User: The target is the bacterial hydrogenase assembly chaperone HypC: MCIAVPMKILSIENNKAVVELGGITRKARIDLIPDLKVGDYVIVYAGFAIEKVDEKMAKEVQEIFDEIQEYE
The starting antibody Fv is: VH: QVQLQQSGAELARPGASVKLSCKASGYTFTYYYINWVKQRTGQGLEWIGEIDPFFGITYYNEKFKGKATLTADKSSSTAYMQLSSLTSEDSAVYFCTREKLGTKPHLYTLDYWGQGTLVTVSA VL: QAVVTQESALTTSPGETVTLTCRSSTGAVTERHSANWVQEKPDHLFTGLIGGTSNRVPGVPARFSGSLIGDKAALTITGAQTEDEAIYFCALVINDDWVFGGGTKLTVL

Backbone model:
């Protein structure tokens, strides 16, 4: 089904954000988490930010997803 | 070079279904959204919906919910659109187009287009 | 339902500057609408020119530029060439949907 992925917020408008993983940008809804700002890292699932995570954790997981993208 | 190669023309009867394909090459398929657009003869363009091939998430124009189903296959770099319960109103040329999201707000670009697939629905 | 309106036809000459416009029934066109311009040549050959209002697609000639003029999106061709004869569609993002205009037939004589 959908993958839960840590992504960095690049821009916010109302209840929506553009998020990034390894140079790949995606649309995400941010209705579920208050007070998000540009630069925050969030777990994205099914097009929604579902949890804010710290930068260190997000970057470690991001390295794994970068490796997966290269394989594919 | 970026290329979107669409499947060949379809001739179908009312009530049937057809599945159109859009094979991407020249770029990393999962990096970009794929949009589908309908053009009826002598008429403008209608947006049907889009799919995120990385997450498999779809977004539809409300008018086409229940009519169109978008899927994607990462391993073959191919996007698909199934049209169901066909009527004469579905006769049109259908295009896939790649959507790039930039890193700045509202920087969305439909940059490369497929050659179109003609669907003809006849009684 | 939102309606996006373009000139139905325009005529220009080689070397002239021509501007095509794109208007929304919902109000002024802004950066939030992410105006796109797409060229259609025979037979169903579509080429993206501009996205995000003014961002030129790589490989598109510099004579094509996008902007906002008043309440409309605009495509300006500076120094039109005979090969620019085509139909030009604008597309706007309105309420998360892409909405296309009816297209402008540009004739270069």
């Amino acid at each position: 089904m959908c993958i839960a992925v840590p992504m960095k917020i690049l821009s916010i408008e109302n209840n929506k954000a553009v998020v990034e993983l390894g140079g790949i940008t995606r649309k995400a809804r941010i209705d579920l988490i208050p007070d998000l700002k540009v630069g925050d890292y969030v777990i994205v699932y099914a097009g929604f930010a579902i949890e804010k995570v710290d930068e260190k954790m997000a970057k470690e997981v991001q390295e794994i997803f970068d490796e997966i993208q290269e394989y594919e | 070079q970026v290329q979107l190669q669409q499947s060949g023309a379809e001739l179908a009867r009312p009530g049937a279904s057809v599945k159109l394909s859009c094979k991407a090459s020249g770029y990393t398929f999962t990096y970009y959204y794929i949009n589908w657009v309908k053009q009826r003869t002598g008429q403008g363009l209608e947006w049907i919906g889009e799919i995120d091939p990385f997450f498999g998430i779809t977004y539809y124009n409300e008018k086409f919910k229940g009519k169109a189903t978008l899927t994607a296959d990462k391993s073959s770099s191919t996007a698909y659109m199934q049209l169901s319960s066909l009527t004469s109103e579905d006769s049109a040329v259908y295009f896939c187009t790649r959507e790039k999201l930039g890193t700045k707000p509202h920087l969305y670009t439909l940059d490369y287009w497929g050659q179109g697939t003609l669907v003809t629905v006849s009684a | 339902q939102a309606v996006v309106t373009q000139e139905s036809a325009l005529t220009t000459s080689p070397g002239e500057t021509v501007t095509l416009t794109c208007r929304s029934s919902t109000g002024a066109v802004t950066e939030r609408h992410s105006a796109n311009w797409v060229q259609e040549k025979p037979d169903h050959l579509f080429t993206g020119l501009i996205g995000g209002t003014s961002n030129r697609v790589p490989g598109v000639p510099a004579r094509f530029s996008g902007s906002l003029i008043g309440d409309k999106a605009a495509l300006t061709i500076t120094g039109a060439q005979t090969e620019d004869e085509a139909i030009y569609f604008c597309a706007l993002v309105i309420n998360d949907d892409w909405v296309f205009g009816g297209g402008t037939k540009l004739t270069v004589l």
Where does it sit?

Reply: All structures and binding changes here are computational predictions, not observations. Numbering is sequential along each chain, with antibody residues marked heavy or light. The heavy loops cover the target strand carrying I24, T25, R26 and K27, while light R32 and D96 form salt bridges with target E13 and K16.

User: In CDR-H3, heavy P105 rests on target S11 and heavy Y108 grazes V18. Is P105Y with Y108Q harmful or helpful?

Reply: Helpful, by prediction, so this mutant becomes the running best. Heavy Y105 lies across target K16, A17, V18 and K27, and heavy Q108 grazes K27. The ring plausibly covers valine and the lysines' hydrocarbon stems, though neither mutation is tested alone.

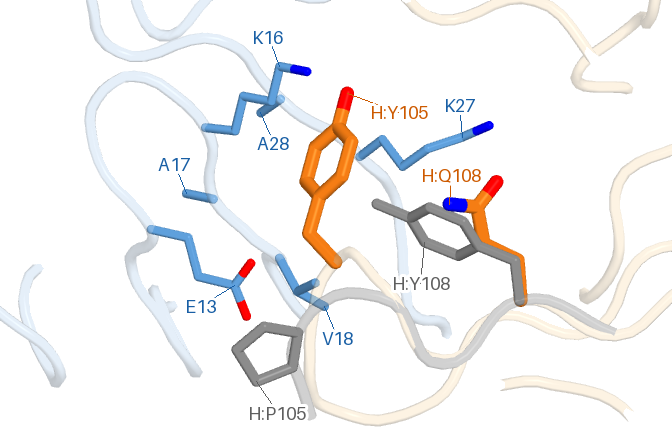
Heavy P105Y and Y108Q near target K16, V18 and K27, with old side chains gray (overlaid on the new pose), new ones orange and the target blue. Throughout, dashed lines are the polar contacts of just the one model drawn; the discussion ignores those that don't recur across predictions.

User: Heavy E99 pairs with target K27, beside the patch under heavy Y105. Classify E99F with Y105G as affinity-enhancing, affinity-reducing or neutral.

Reply: Strongly affinity-reducing, the prediction says. No reliable pose emerges, so contacts cannot explain it.

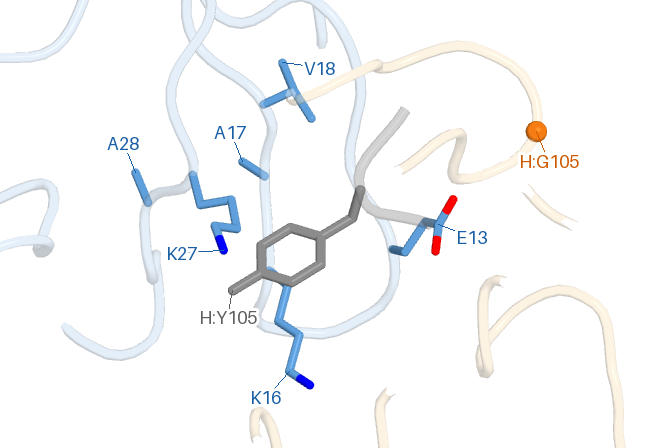
Heavy Y105G, overlaid on the earlier pose, near target K16, V18 and K27.

User: Heavy F54, in CDR-H2, contacts target V5, I24 and F65. Is binding preserved with F54L and Y105G, which again replaces the ring over V18?

Reply: No, predicted binding is greatly reduced. Heavy L54 meets target R26 instead, heavy G105 only brushes S11 and V18, and heavy F55 loses M7 and R26. Losing both rings probably uncovers nonpolar surface.

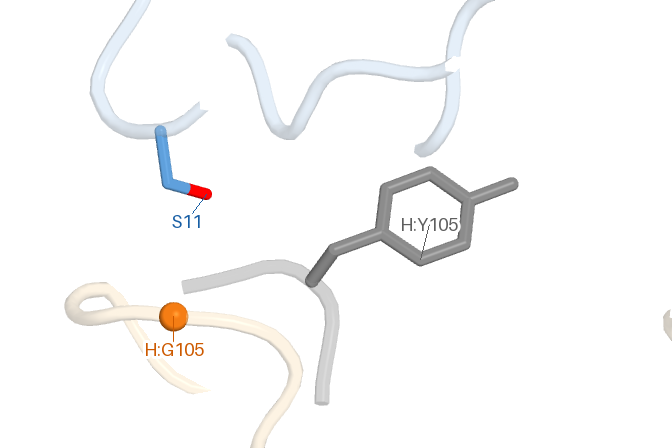
Heavy Y105G near target S11, with the old binder overlaid on the new pose.

User: Heavy F55 touches target V5, M7, R26 and V44, heavy G102 skims V18 and T25, and heavy Y105 covers its patch. Does binding get worse or better with F55A, G102E and Y105D?

Reply: Much worse, as modelled. Heavy A55 and D105 make no lasting contact, and heavy E102 just grazes target V18. Carboxylates may suit this nonpolar spot poorly.

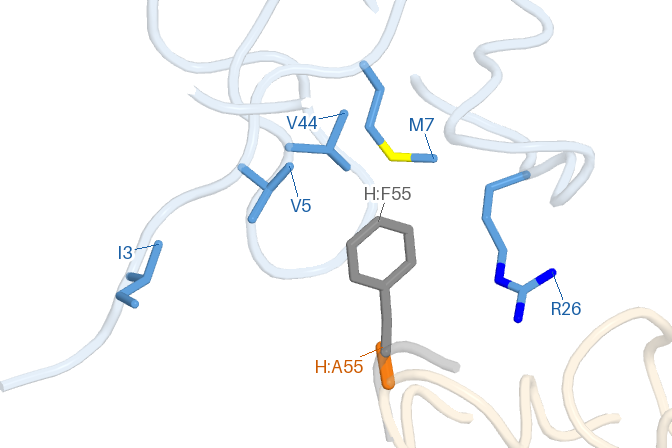
Heavy F55A near target V5, M7, R26 and V44.

User: Heavy D52 and E99 form salt bridges with target R26 and K27, respectively. Is D52W with E99D harmful or helpful?

Reply: Very harmful, apparently, with no dependable pose predicted. Replacing R26's charged partner with a bulky ring is a plausible cause, but unproven.

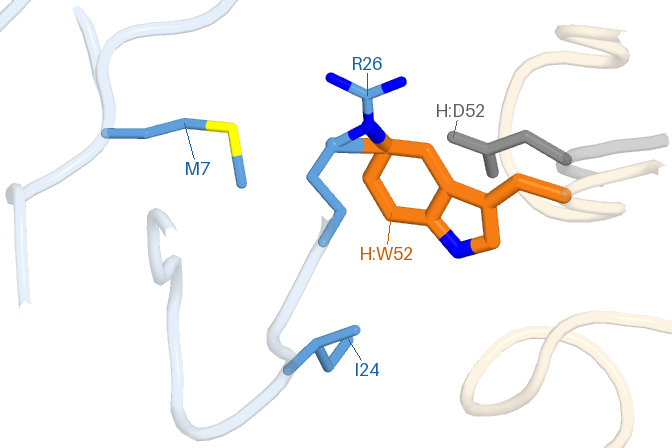
Heavy D52W near target M7, I24 and R26.

User: In CDR-H1, heavy Y33 lies against target R26 and K27 and hydrogen-bonds to K27's backbone. Heavy Y105 also touches K27. How would you classify Y33F with Y105K?

Reply: Sharply affinity-reducing in the prediction, and the pose is uncertain. Phenylalanine lacks the hydroxyl, and lysine brings positive charge toward the target's lysines, so either could matter.

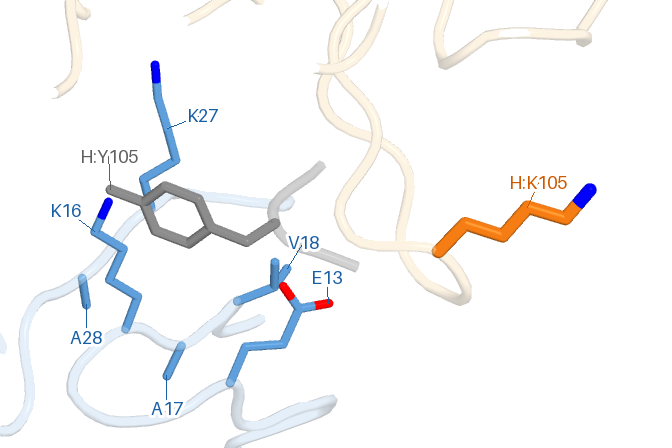
Heavy Y105K, overlaid on the earlier pose, near target K16, V18 and K27.

User: Heavy Y32 only grazes target R26, while heavy Y105 spans K16 to V18 and K27. Is binding preserved with Y32F and Y105V?

Reply: Yes, predicted binding is essentially preserved, and the running best stands. Heavy F32 still grazes R26, and heavy V105 contacts target E13, K16 and A17. Heavy E99 loses its salt bridge, suggesting it is dispensable. A smaller nonpolar side chain seems adequate at 105.

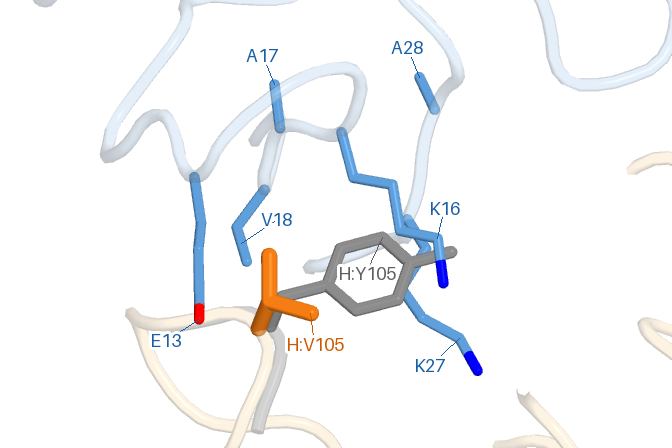
Heavy Y105V near target E13, K16 and A17.

User: Heavy P53 brushes target R26, and heavy H106 hydrogen-bonds to E13. Does binding get worse or better with P53L and H106Y?

Reply: Most likely neither, by prediction, so neither is kept. Heavy L53 stays marginal, and heavy Y106 rests against E13, perhaps offsetting the lost hydrogen bond.

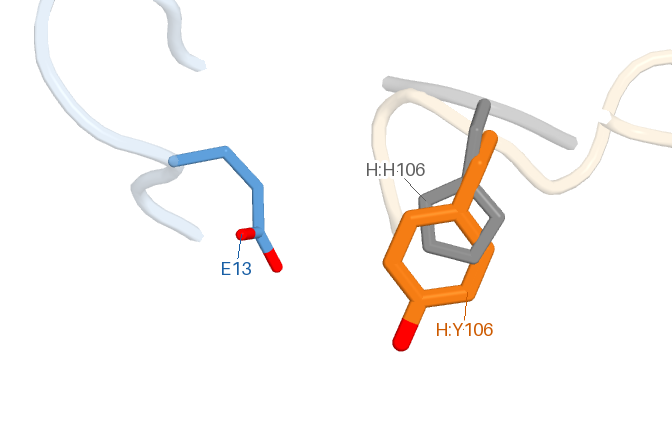
Heavy H106Y beside target E13.

User: Heavy T30 makes a backbone hydrogen bond to target R26, and heavy Y105 lies against K16. Is T30Y with Y105K harmful or helpful?

Reply: Harmful, the prediction indicates. Heavy Y30 keeps that bond and adds target I24, but heavy K105 sits close to K16, and heavy E99 loses its salt bridge. Repulsion between the lysines is a likely contributor.

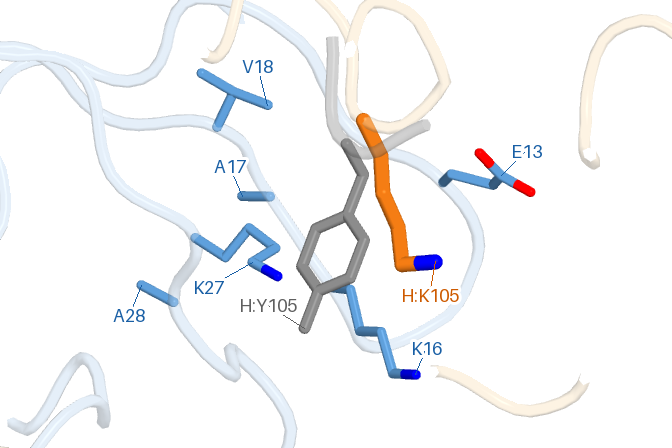
Heavy Y105K near target K16, V18 and K27.

User: Heavy F55 contacts target V5, M7, R26 and V44, and heavy E99 pairs with K27. How would you classify F55Q with E99L?

Reply: Affinity-enhancing, as computed, and both mutations join the running best. Heavy Q55 touches target C2, heavy L99 only skims K27, and heavy Y105 and H106 gain contact with E13, including a backbone hydrogen bond for Y105. CDR-H3 may settle better, with heavy E50 still balancing K27's charge, but credit cannot be divided.

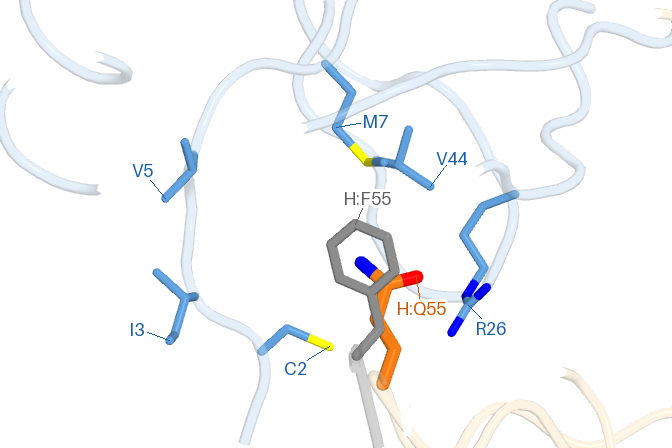
Heavy F55Q near target C2, V5, M7 and R26.

User: Heavy L101 contacts target V18 and T25 to K27, heavy Y105 touches E13, K16, V18 and K27, and light R32 pairs with E13. Is binding preserved with heavy L101M, heavy Y105R and light R32N?

Reply: No, predicted binding falls steeply. Heavy M101 keeps the backbone bond to T25 but loses V18 and R26, and light N32 loses the salt bridge. Heavy R105 hydrogen-bonds to A17's backbone yet brings like charge near K16. Each loss, and the repulsion, could contribute.

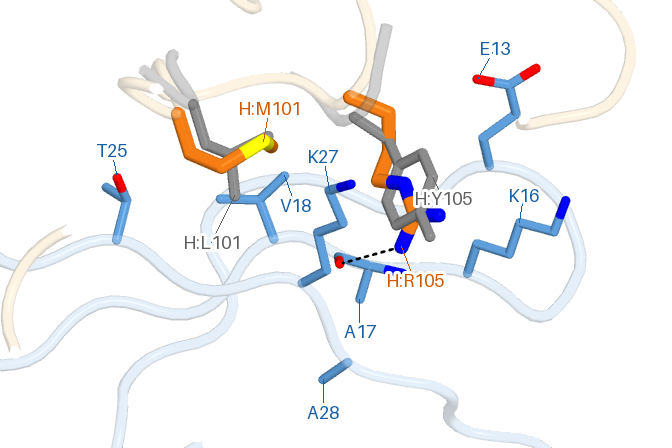
Heavy Y105R and L101M near target K16, V18, T25 and K27.

User: Heavy Y31 rests on target I24 with a backbone hydrogen bond to R26, and heavy Y33 bonds to K27's backbone. Worse or better with Y31I and Y33F?

Reply: Worse, as modelled. Heavy I31 keeps I24 and heavy F33 keeps K27, but both hydrogen bonds and the contacts with R26 disappear. That probably loosens the grip on this strand.

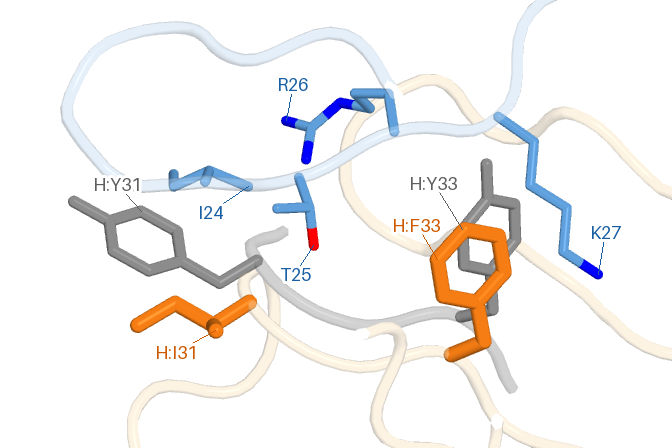
Heavy Y33F and Y31I along target I24 to K27.

User: With heavy Y31 against target I24 and R26, and heavy Y32 brushing R26, is Y31D with Y32W harmful or helpful?

Reply: Very harmful, by prediction. No trustworthy pose results, leaving the cause open.

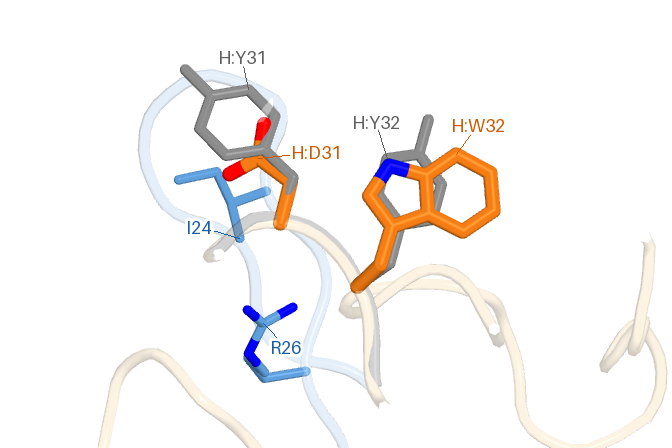
Heavy Y31D and Y32W, overlaid on the earlier pose, near target I24 and R26.

User: Heavy Y32 grazes target R26, heavy I57 touches A46, and heavy T103 contacts L10 with a backbone hydrogen bond to S11. How would you classify Y32H, I57L and T103D together?

Reply: Affinity-enhancing in the prediction, so all three enter the running best. Heavy H32 and L57 keep their predecessors' contacts, while heavy D103 keeps the S11 bond but loses L10. The contacts do not explain the gain.

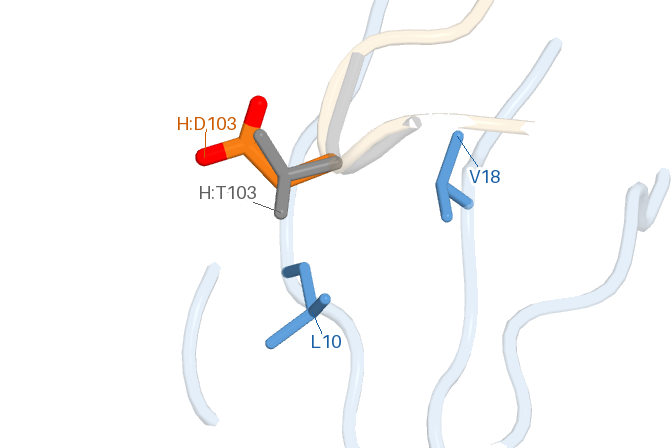
Heavy T103D near target L10 and V18.

User: Heavy F54 now rests on target F65, and heavy Y105 on E13, K16, V18 and K27. Is binding preserved with F54E and Y105K?

Reply: No, it is predicted to drop sharply. Heavy E54 merely brushes target R26, heavy K105 retains only K16, and heavy H106 loses its E13 hydrogen bond. New contacts elsewhere apparently cannot replace the rings.

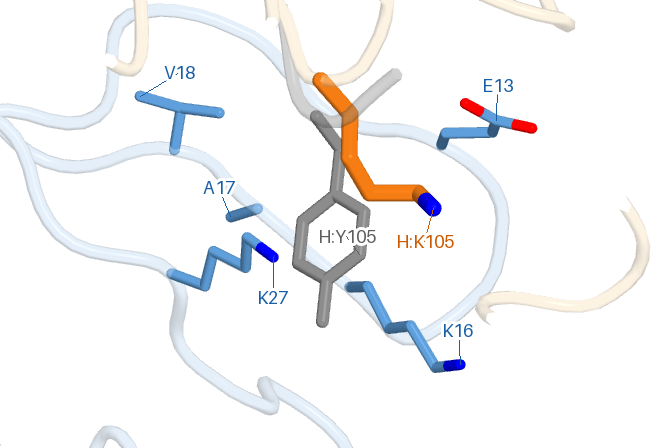
Heavy Y105K near target E13, K16, V18 and K27.

User: Heavy T30 and Y33 hydrogen-bond to target R26 and K27, respectively, and heavy G102 skims V18 and T25. Worse or better with T30E, Y33Q and G102L?

Reply: Far worse, as computed, with no credible pose to interpret. Losing heavy Y33 is a suspect, since every mutant replacing it fares worse.

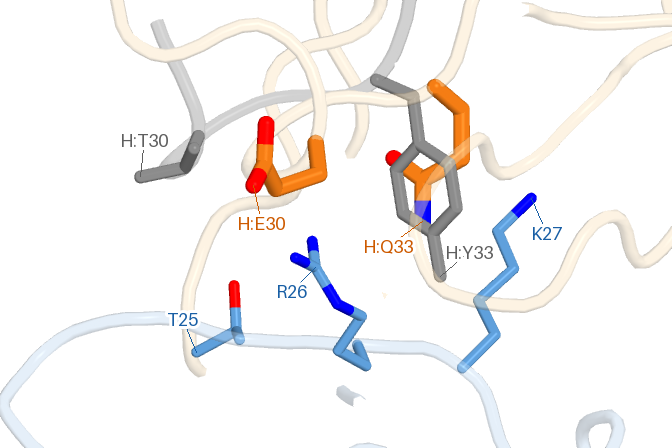
Heavy Y33Q and T30E near target T25, R26 and K27.

User: Which design is best overall?

Reply: The one carrying heavy Y32H, F55Q, I57L, E99L, T103D, P105Y and Y108Q. Its predicted binding is far better than the start's, with moderate confidence in the interface. Its sequence is: VH: QVQLQQSGAELARPGASVKLSCKASGYTFTYHYINWVKQRTGQGLEWIGEIDPFQGLTYYNEKFKGKATLTADKSSSTAYMQLSSLTSEDSAVYFCTRLKLGDKYHLQTLDYWGQGTLVTVSA VL: QAVVTQESALTTSPGETVTLTCRSSTGAVTERHSANWVQEKPDHLFTGLIGGTSNRVPGVPARFSGSLIGDKAALTITGAQTEDEAIYFCALVINDDWVFGGGTKLTVL

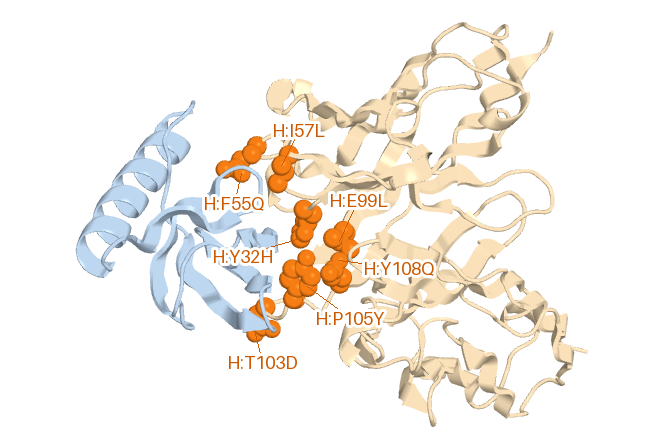
The final complex, with the target pale blue, the binder pale orange and changed side chains as orange spheres.

User: What does this target want from a binder?

Reply: The predictions favor hydrogen bonds along target T25 to K27, from heavy T30, Y31, Y33 and L101, with the tyrosines retained. They favor opposite charges too: heavy D52 for R26, heavy E50 for K27, light R32 for E13 and light D96 for K16, although heavy E99's salt bridge is expendable.

Nonpolar cover suits target V18 and F65, through leucine at heavy 101, tyrosine or valine at heavy 105 and phenylalanine at heavy 54. The predictions disfavor glycine or charged residues at heavy 105, and replacing heavy Y31, Y33, D52 or F54. Because mutations always come in combination, each single-position preference remains an inference.